# Shaping a helical minibinder against a Pseudomonas conjugal transfer protein

The starting design is a 93-residue minibinder that lays two helices against a largely helical target, a conjugal transfer protein from the Pseudomonas syringae group.

Target sequence, possibly one domain of the protein: MANAHSTETTLPELDSYLDITDELNSLRNAFESYHSLVSAYLLRYAEQNSDRENCARFIHGLNTLFYSTLARSERAENALQNLGAHN

Starting design: MSEEKKKELKVVFKELVGLEEEAEKLFELDEEIAEELIRKAAKEIKENPGDEEAAYRVNKLYIYLKPYGLKFREEVKSFFSRIISKLKSLFSS

Computed backbone of the complex, before any changes:
């Protein structure tokens, strides 16, 4: 029940915030799966070939981008939770 | 719309735009790596004409990684299209 004591967050707005949160969680899971897959293949490639330098450079860049996207995802999720809980 | 709501919606919009920009960097890095691996494989095969295992490993990465990257790229584009539309609607109300 969403009777929020004269709150300014309406039921359609709350549904939208929850939908965006669900979509953001799905995207984060897709990022995690992609990162895990690429890291596993690059690590296997590095073990089976002598080109460790190029693989290390790519893995470093991928980790930097991935952890930055996790941090942004968390900030967006916090803001969405604040919007849903507001009043 | 209250100023607190505007502030929080601006945070959501800022971080989603940042996510989209960083996803594009990841796609570009994926393409750069595929090209580099192909160049390395071609050089290694030329220098070691009997090393079919090395060529197979590089081609396997390219064959596997590229289709997953394309699928992931389409999912990310679809996500941002849906979410940006929803977010713009909230700003307009």

The binder's first helix runs along the target from L83 back to F58, forming salt bridges with R72 and R75 on the way. Its second helix follows the target from N49 back to E13. Both meet the target's aromatic residues F31 and Y34 near the middle of the interface.

All structures here are predictions, and every effect on binding is computed from them rather than measured. Each step makes one swap in the working design, the best design up to that point, and is compared with it.

## Step 1: F72L

Swapping F72 for leucine in the second helix leaves predicted affinity about level. The phenylalanine rests against target A30, F31 and Y34, and the smaller leucine keeps A30 and Y34 but misses F31. An aromatic ring seems dispensable here, but with nothing gained, F72 stays.

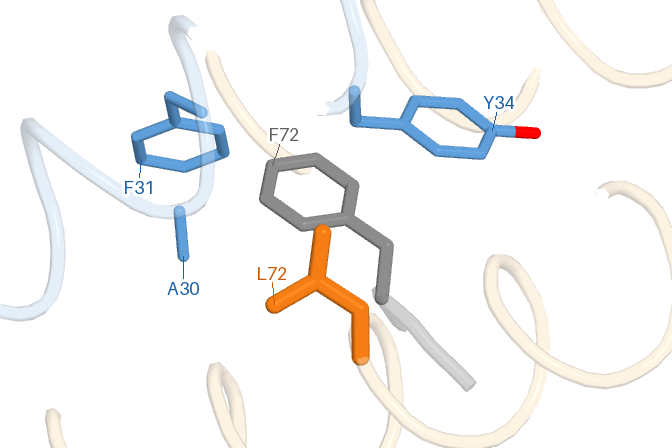
F72L beside target A30, F31 and Y34, with the old side chain in gray, the new one in orange and the target's residues in blue. Each close-up shows one of several predicted models, with close polar atoms joined by dashes; the text counts only contacts that most of the models share.

## Step 2: L19D

L19D, in the first helix, is expected to hurt binding badly. Leucine lies against target T69 and R72, whereas the aspartate variant cannot be placed reliably on the target. A likely cause is the cost of stripping water from a charged group in a packed site, even with an arginine nearby. L19 is retained.

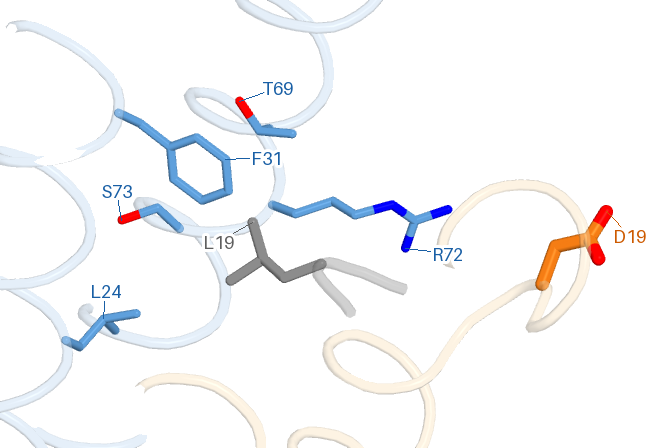
L19D, with the variant laid onto the earlier design's pose, among target L24, F31, T69, R72 and S73.

## Step 3: L26I

With L26I, in the first helix, predicted affinity rises. Leucine touches target F31, Y34, L62 and L65, while isoleucine touches only F31 and L65. Farther off, binder R57 shifts its packing from target Q48 to Y45. Isoleucine branches closer to the backbone and may fit this hydrophobic patch more comfortably, though the contacts alone do not explain the gain. I26 enters the working design.

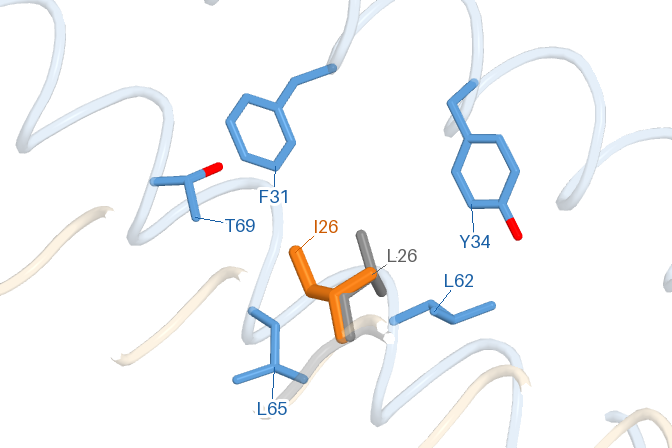
L26I among target F31, Y34, L62, L65 and T69.

## Step 4: L90A

L90A, near the end of the second helix, lowers predicted affinity. Leucine covers target S16 and Y17, and alanine is too short to hold any lasting contact. This suggests that the leucine helps fasten the end of the helix to the target, and it stays.

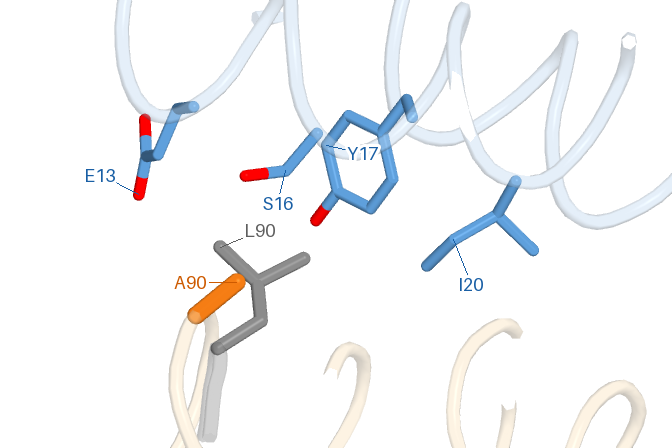
L90A near target E13, S16, Y17 and I20.

## Step 5: L19R

When L19R puts arginine into the first helix, predicted affinity falls steeply. In the working design, leucine sits against target T69, R72 and S73, but with arginine no dependable arrangement of the complex emerges. Both charges have now fared poorly, which points to a site that resists burying charge of either sign. The swap is dropped.

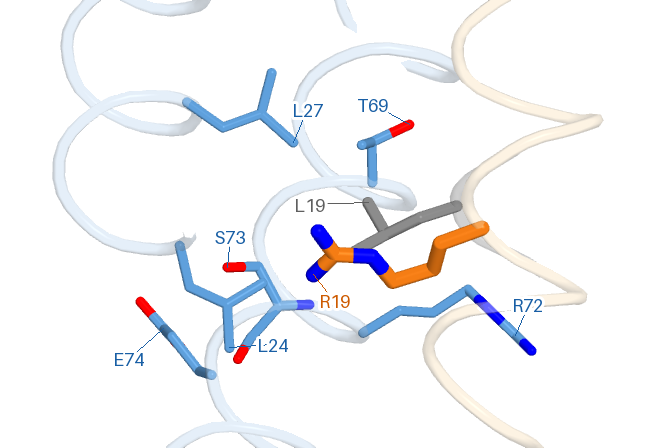
L19R with target L24, L27, T69, R72, S73 and E74.

## Step 6: F79L

F79L, in the second helix, is expected to help binding. Both side chains contact target S26 and L27, so the differences lie elsewhere. Binder L9 picks up target L83, binder L29 picks up target F58, and binder Y68 forms a hydrogen bond to the backbone of target Y34, although binder R57 leaves target Y45. The smaller side chain may let the helices settle better. L79 is carried forward with I26.

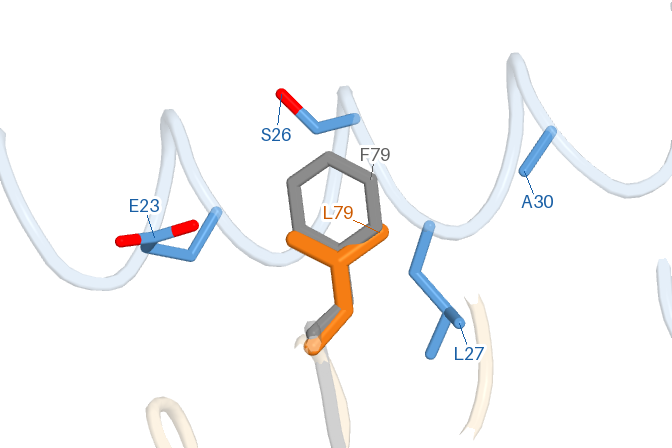
F79L facing target E23, S26, L27 and A30.

## Step 7: F72M

F72M brings a large fall in predicted affinity. Methionine keeps target A30 and Y34 but loses F31, and the hydrogen bond from binder Y68 disappears. Leucine also gave up F31 without penalty, so that loss is not a sufficient explanation. Methionine's flexibility may matter, as may the two swaps adopted since step 1. The working design keeps F72.

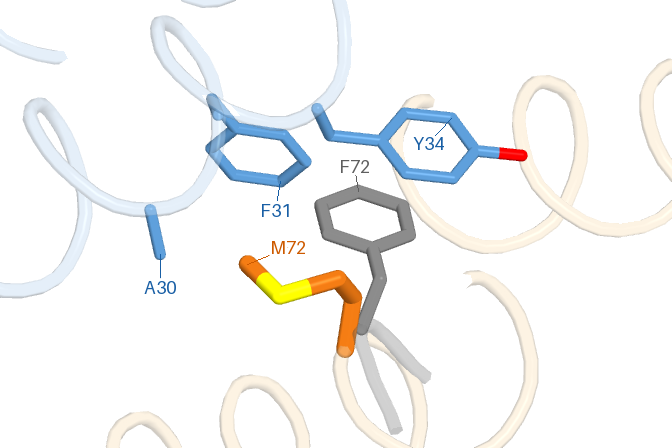
F72M beside target A30, F31 and Y34.

## Step 8: L90Q

L90Q is expected to hurt binding severely. Glutamine finds no stable partner to replace leucine's contacts with target S16 and Y17, and the binder shifts on the target, with its E4 and K5 coming away from target H86. Together with the alanine result, this suggests that position 90 needs both reach and a nonpolar surface. L90 remains.

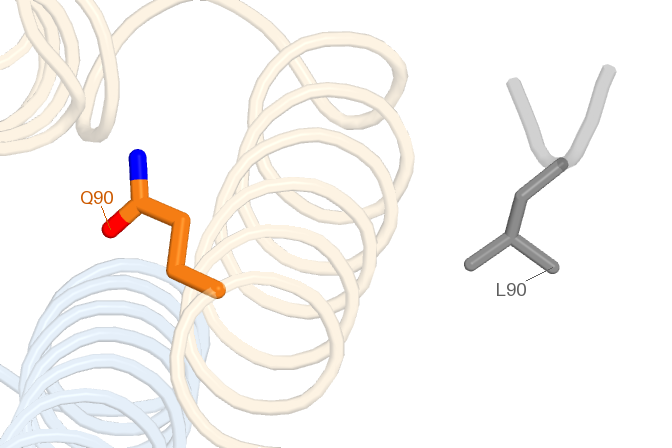
L90Q, with the old binder laid onto the new pose and no target residue close enough to be drawn.

## Step 9: E15Y

After E15Y, in the first helix, predicted affinity is essentially unchanged. Glutamate forms salt bridges with target R72 and R75 and also touches A76. Tyrosine gives up the bridges and lies along target R75, A76 and A79. The ring's packing may make up for the lost charge pairs, but an even trade leaves E15 in place.

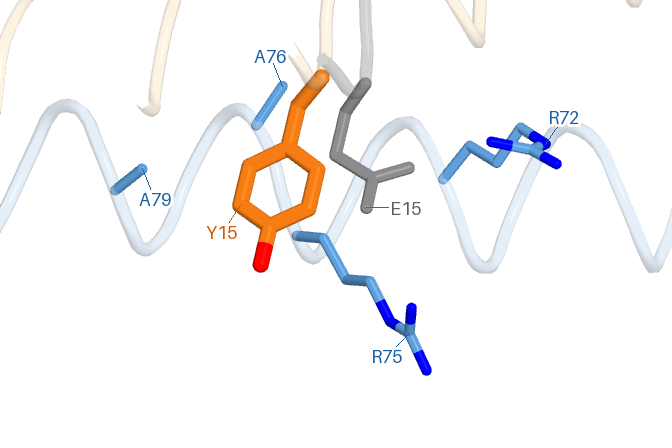
E15Y alongside target R72, R75, A76 and A79.

## Step 10: L29Y

L29Y, in the first helix, is expected to hurt binding. Tyrosine retains leucine's contacts with target F58, G61 and L62 and adds L65. However, binder E32 loses target F58, and binder Y68 loses its hydrogen bond. The larger ring with its polar tip may fit poorly despite touching more of the target, and it is not adopted.

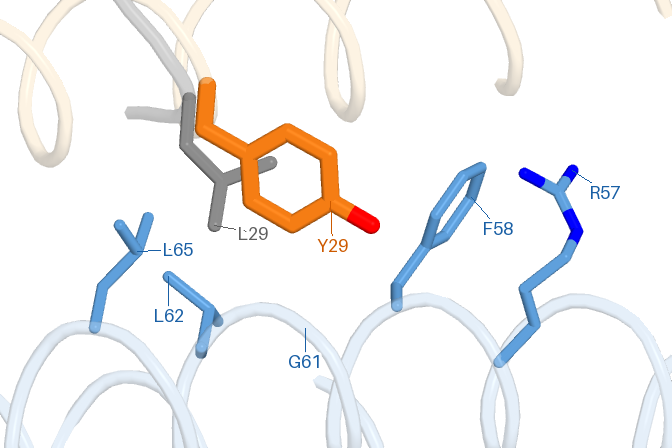
L29Y against target R57, F58, G61, L62 and L65.

## Step 11: K25I

With K25I, also in the first helix, predicted affinity drops sharply. Lysine and isoleucine both touch target L65, so the local contacts offer no explanation. At a distance, binder F91 loses target Y17 and L83. Lysine may suit this spot because its flexible stem can pack while its charged tip stays in water. K25 is kept.

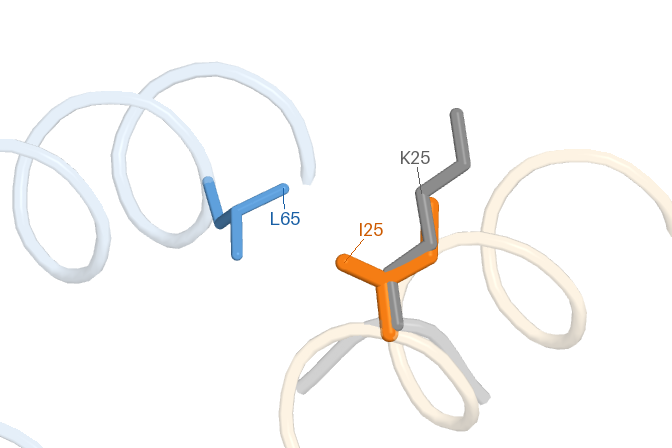
K25I next to target L65.

## Step 12: L29I

L29I is expected to hurt binding a great deal. Where leucine spans target F58, G61 and L62, isoleucine reaches only L62. Since tyrosine also fares worse, the site appears to select for leucine's particular shape, and L29 stays. The same exchange that is predicted to help at position 26 does the opposite one helical turn away.

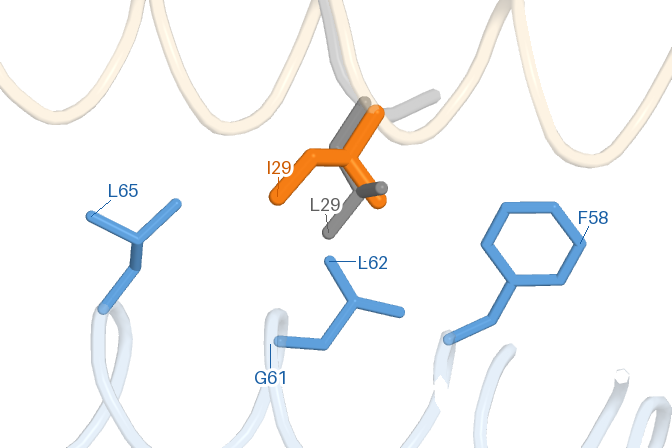
L29I against target F58, G61, L62 and L65.

## Step 13: D30H

D30H, in the first helix, raises predicted affinity. Aspartate and histidine each lie against target Y34 and form a hydrogen bond to it. Histidine can do so without a charge, offering a ring to an aromatic neighbor, which may suit these largely hydrophobic surroundings. The gain comes even though binder L29 loses target F58 and binder Y68 loses its hydrogen bond, so neither contact seems essential by itself. H30 joins I26 and L79 in the working design.

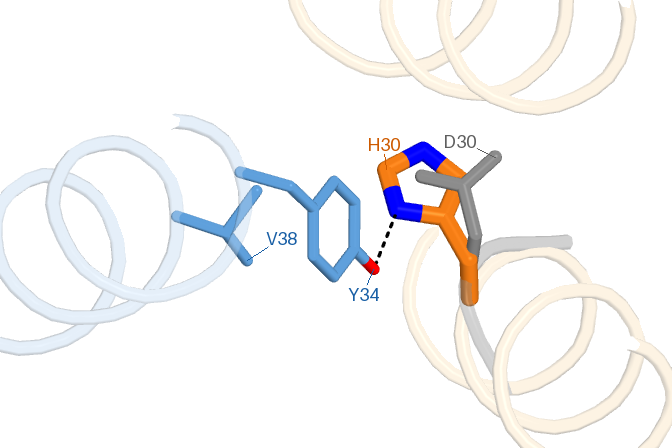
D30H beside target Y34 and V38.

## Step 14: L65H

On making L65H in the binder's second helix, predicted affinity falls a long way. Both side chains meet target Y41, but neighboring binder Y68 loses target V38 while binder H30 gains it. Unlike H30, this histidine forms no hydrogen bond with the target, so its polar ring may be buried without compensation. The binder keeps L65.

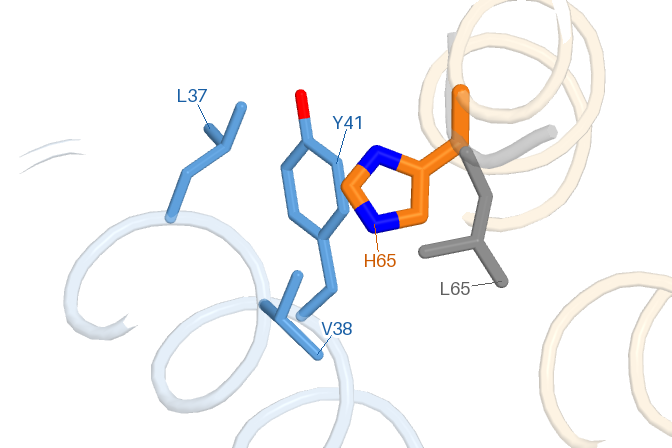
L65H facing target L37, V38 and Y41.

## Step 15: K86E

K86E reverses a charge in the second helix, and predicted affinity holds about steady. Lysine forms salt bridges with target D19 and E23. Glutamate loses both and puts its negative charge near D19, while still touching target I20. These charge pairs may contribute little because water screens them. The working design retains K86.

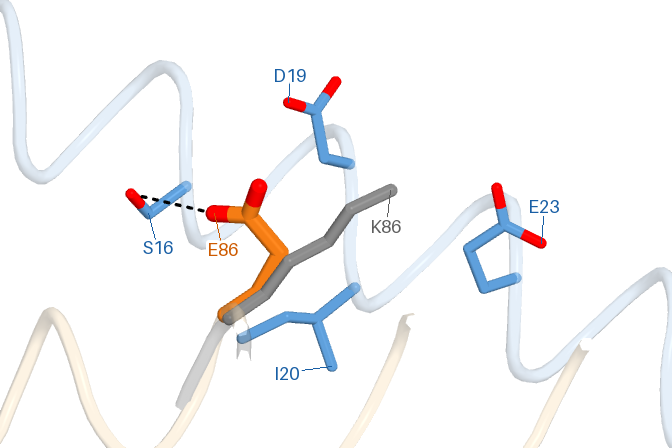
K86E near target S16, D19, I20 and E23.

## Step 16: F80G

F80G, in the second helix, is expected neither to help nor to hurt appreciably. Removing the ring ends this position's contacts with target L27 and F31. Binder L19 and V76 now both reach target F31, which may offset the loss of so large a side chain. F80 stays.

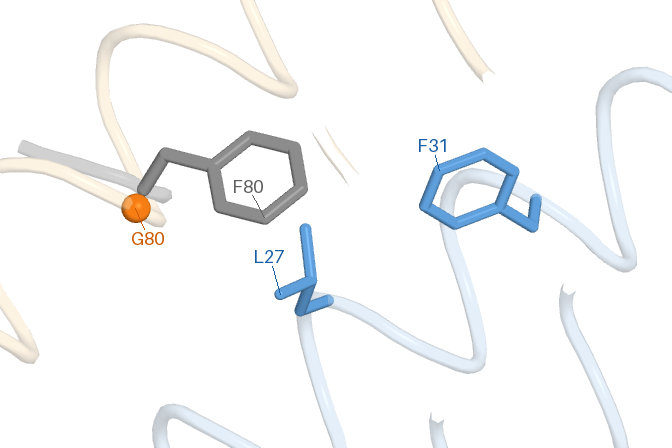
F80G beside target L27 and F31.

## Step 17: L19I

L19I makes little difference to predicted affinity. Isoleucine holds on to target R72 and S73 and exchanges T69 for F31. Set beside the aspartate and arginine results, this supports the idea that position 19 needs a hydrophobic side chain but allows some freedom of shape. Leucine remains in the working design.

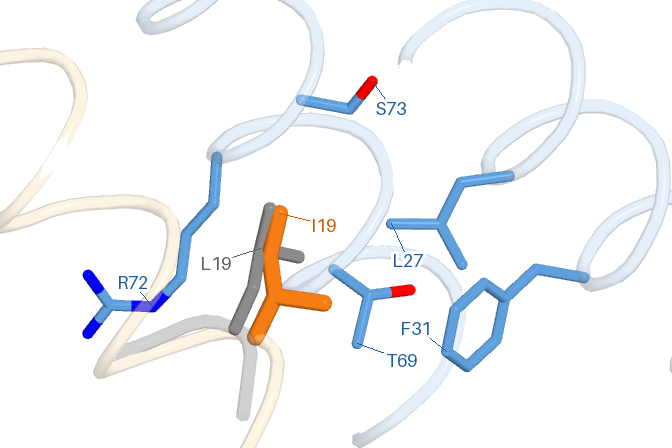
L19I among target L27, F31, T69, R72 and S73.

## Step 18: I83T

With I83T, in the second helix, predicted affinity stays roughly where it is. Isoleucine contacts target E23, L24 and L27, and the smaller, more polar threonine keeps only E23. New contacts from binder L19 to target F31 and from binder L90 to target I20 may compensate. The swap is not carried forward.

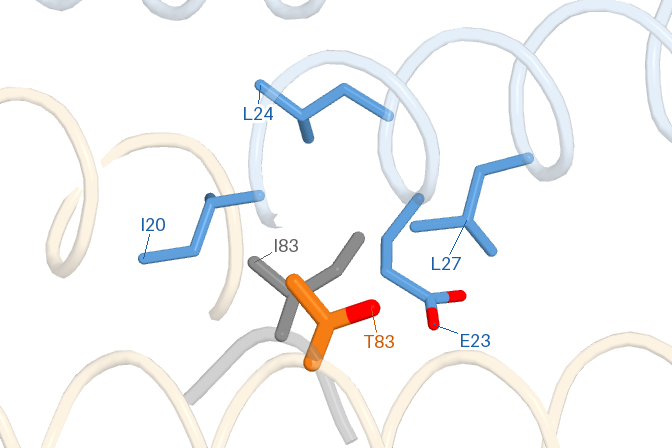
I83T facing target I20, E23, L24 and L27.

## Step 19: E22N

E22N, in the first helix, is expected to be about neutral for binding. Glutamate forms hydrogen bonds to target S68 and the backbone of T69, plus a salt bridge with target R72. Asparagine loses the bridge but still bonds to S68 and T69, which suggests that hydrogen bonding is enough here. E22 is retained.

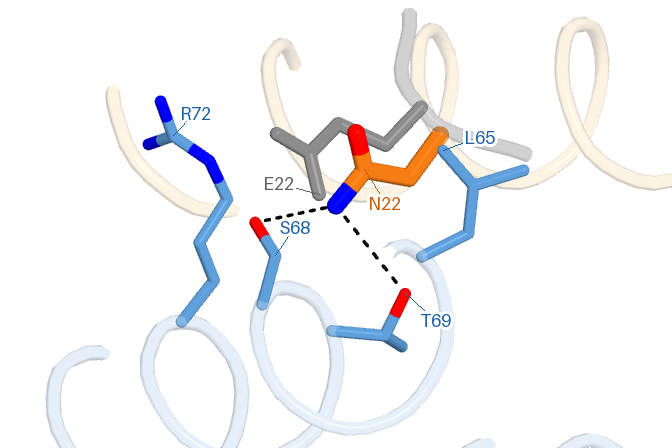
E22N alongside target L65, S68, T69 and R72.

## The resulting design and what the target favors

The best design overall is L26I+F79L+D30H. Its predicted affinity is far above that of the start, and its interface is modelled with confidence.

Final sequence: MSEEKKKELKVVFKELVGLEEEAEKIFELHEEIAEELIRKAAKEIKENPGDEEAAYRVNKLYIYLKPYGLKFREEVKSLFSRIISKLKSLFSS

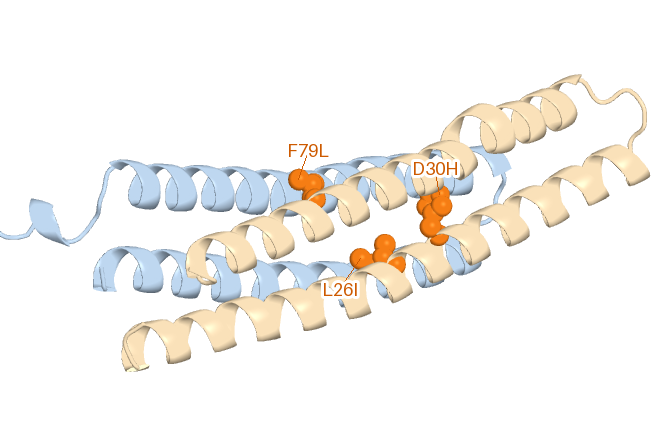
The whole final complex, with the target in pale blue, the binder in pale orange and the side chains changed by L26I+F79L+D30H as orange spheres.

The predictions favor a long hydrophobic seam of well-fitted, medium-sized side chains. On the binder's first helix, that means leucine or isoleucine at 19, isoleucine at 26 against target F31 and L65, and leucine at 29 against target G61 and L62. Histidine is preferred to aspartate at 30 as the partner for target Y34, and lysine to isoleucine at 25. On the second helix, the predictions favor leucine at 65 against target Y41, at 79 against target S26 and L27, and at 90 against target S16 and Y17. Phenylalanine is the safest choice at 72, although leucine is tolerated in the starting design.

Binder positions 15, 22 and 86 can each give up their salt bridges, and 80 and 83 can each shrink, with little predicted effect, though these swaps are untested in combination. The predictions argue against charge at 19, isoleucine at 25, tyrosine or isoleucine at 29, histidine at 65, methionine at 72, and a very small or polar side chain at 90.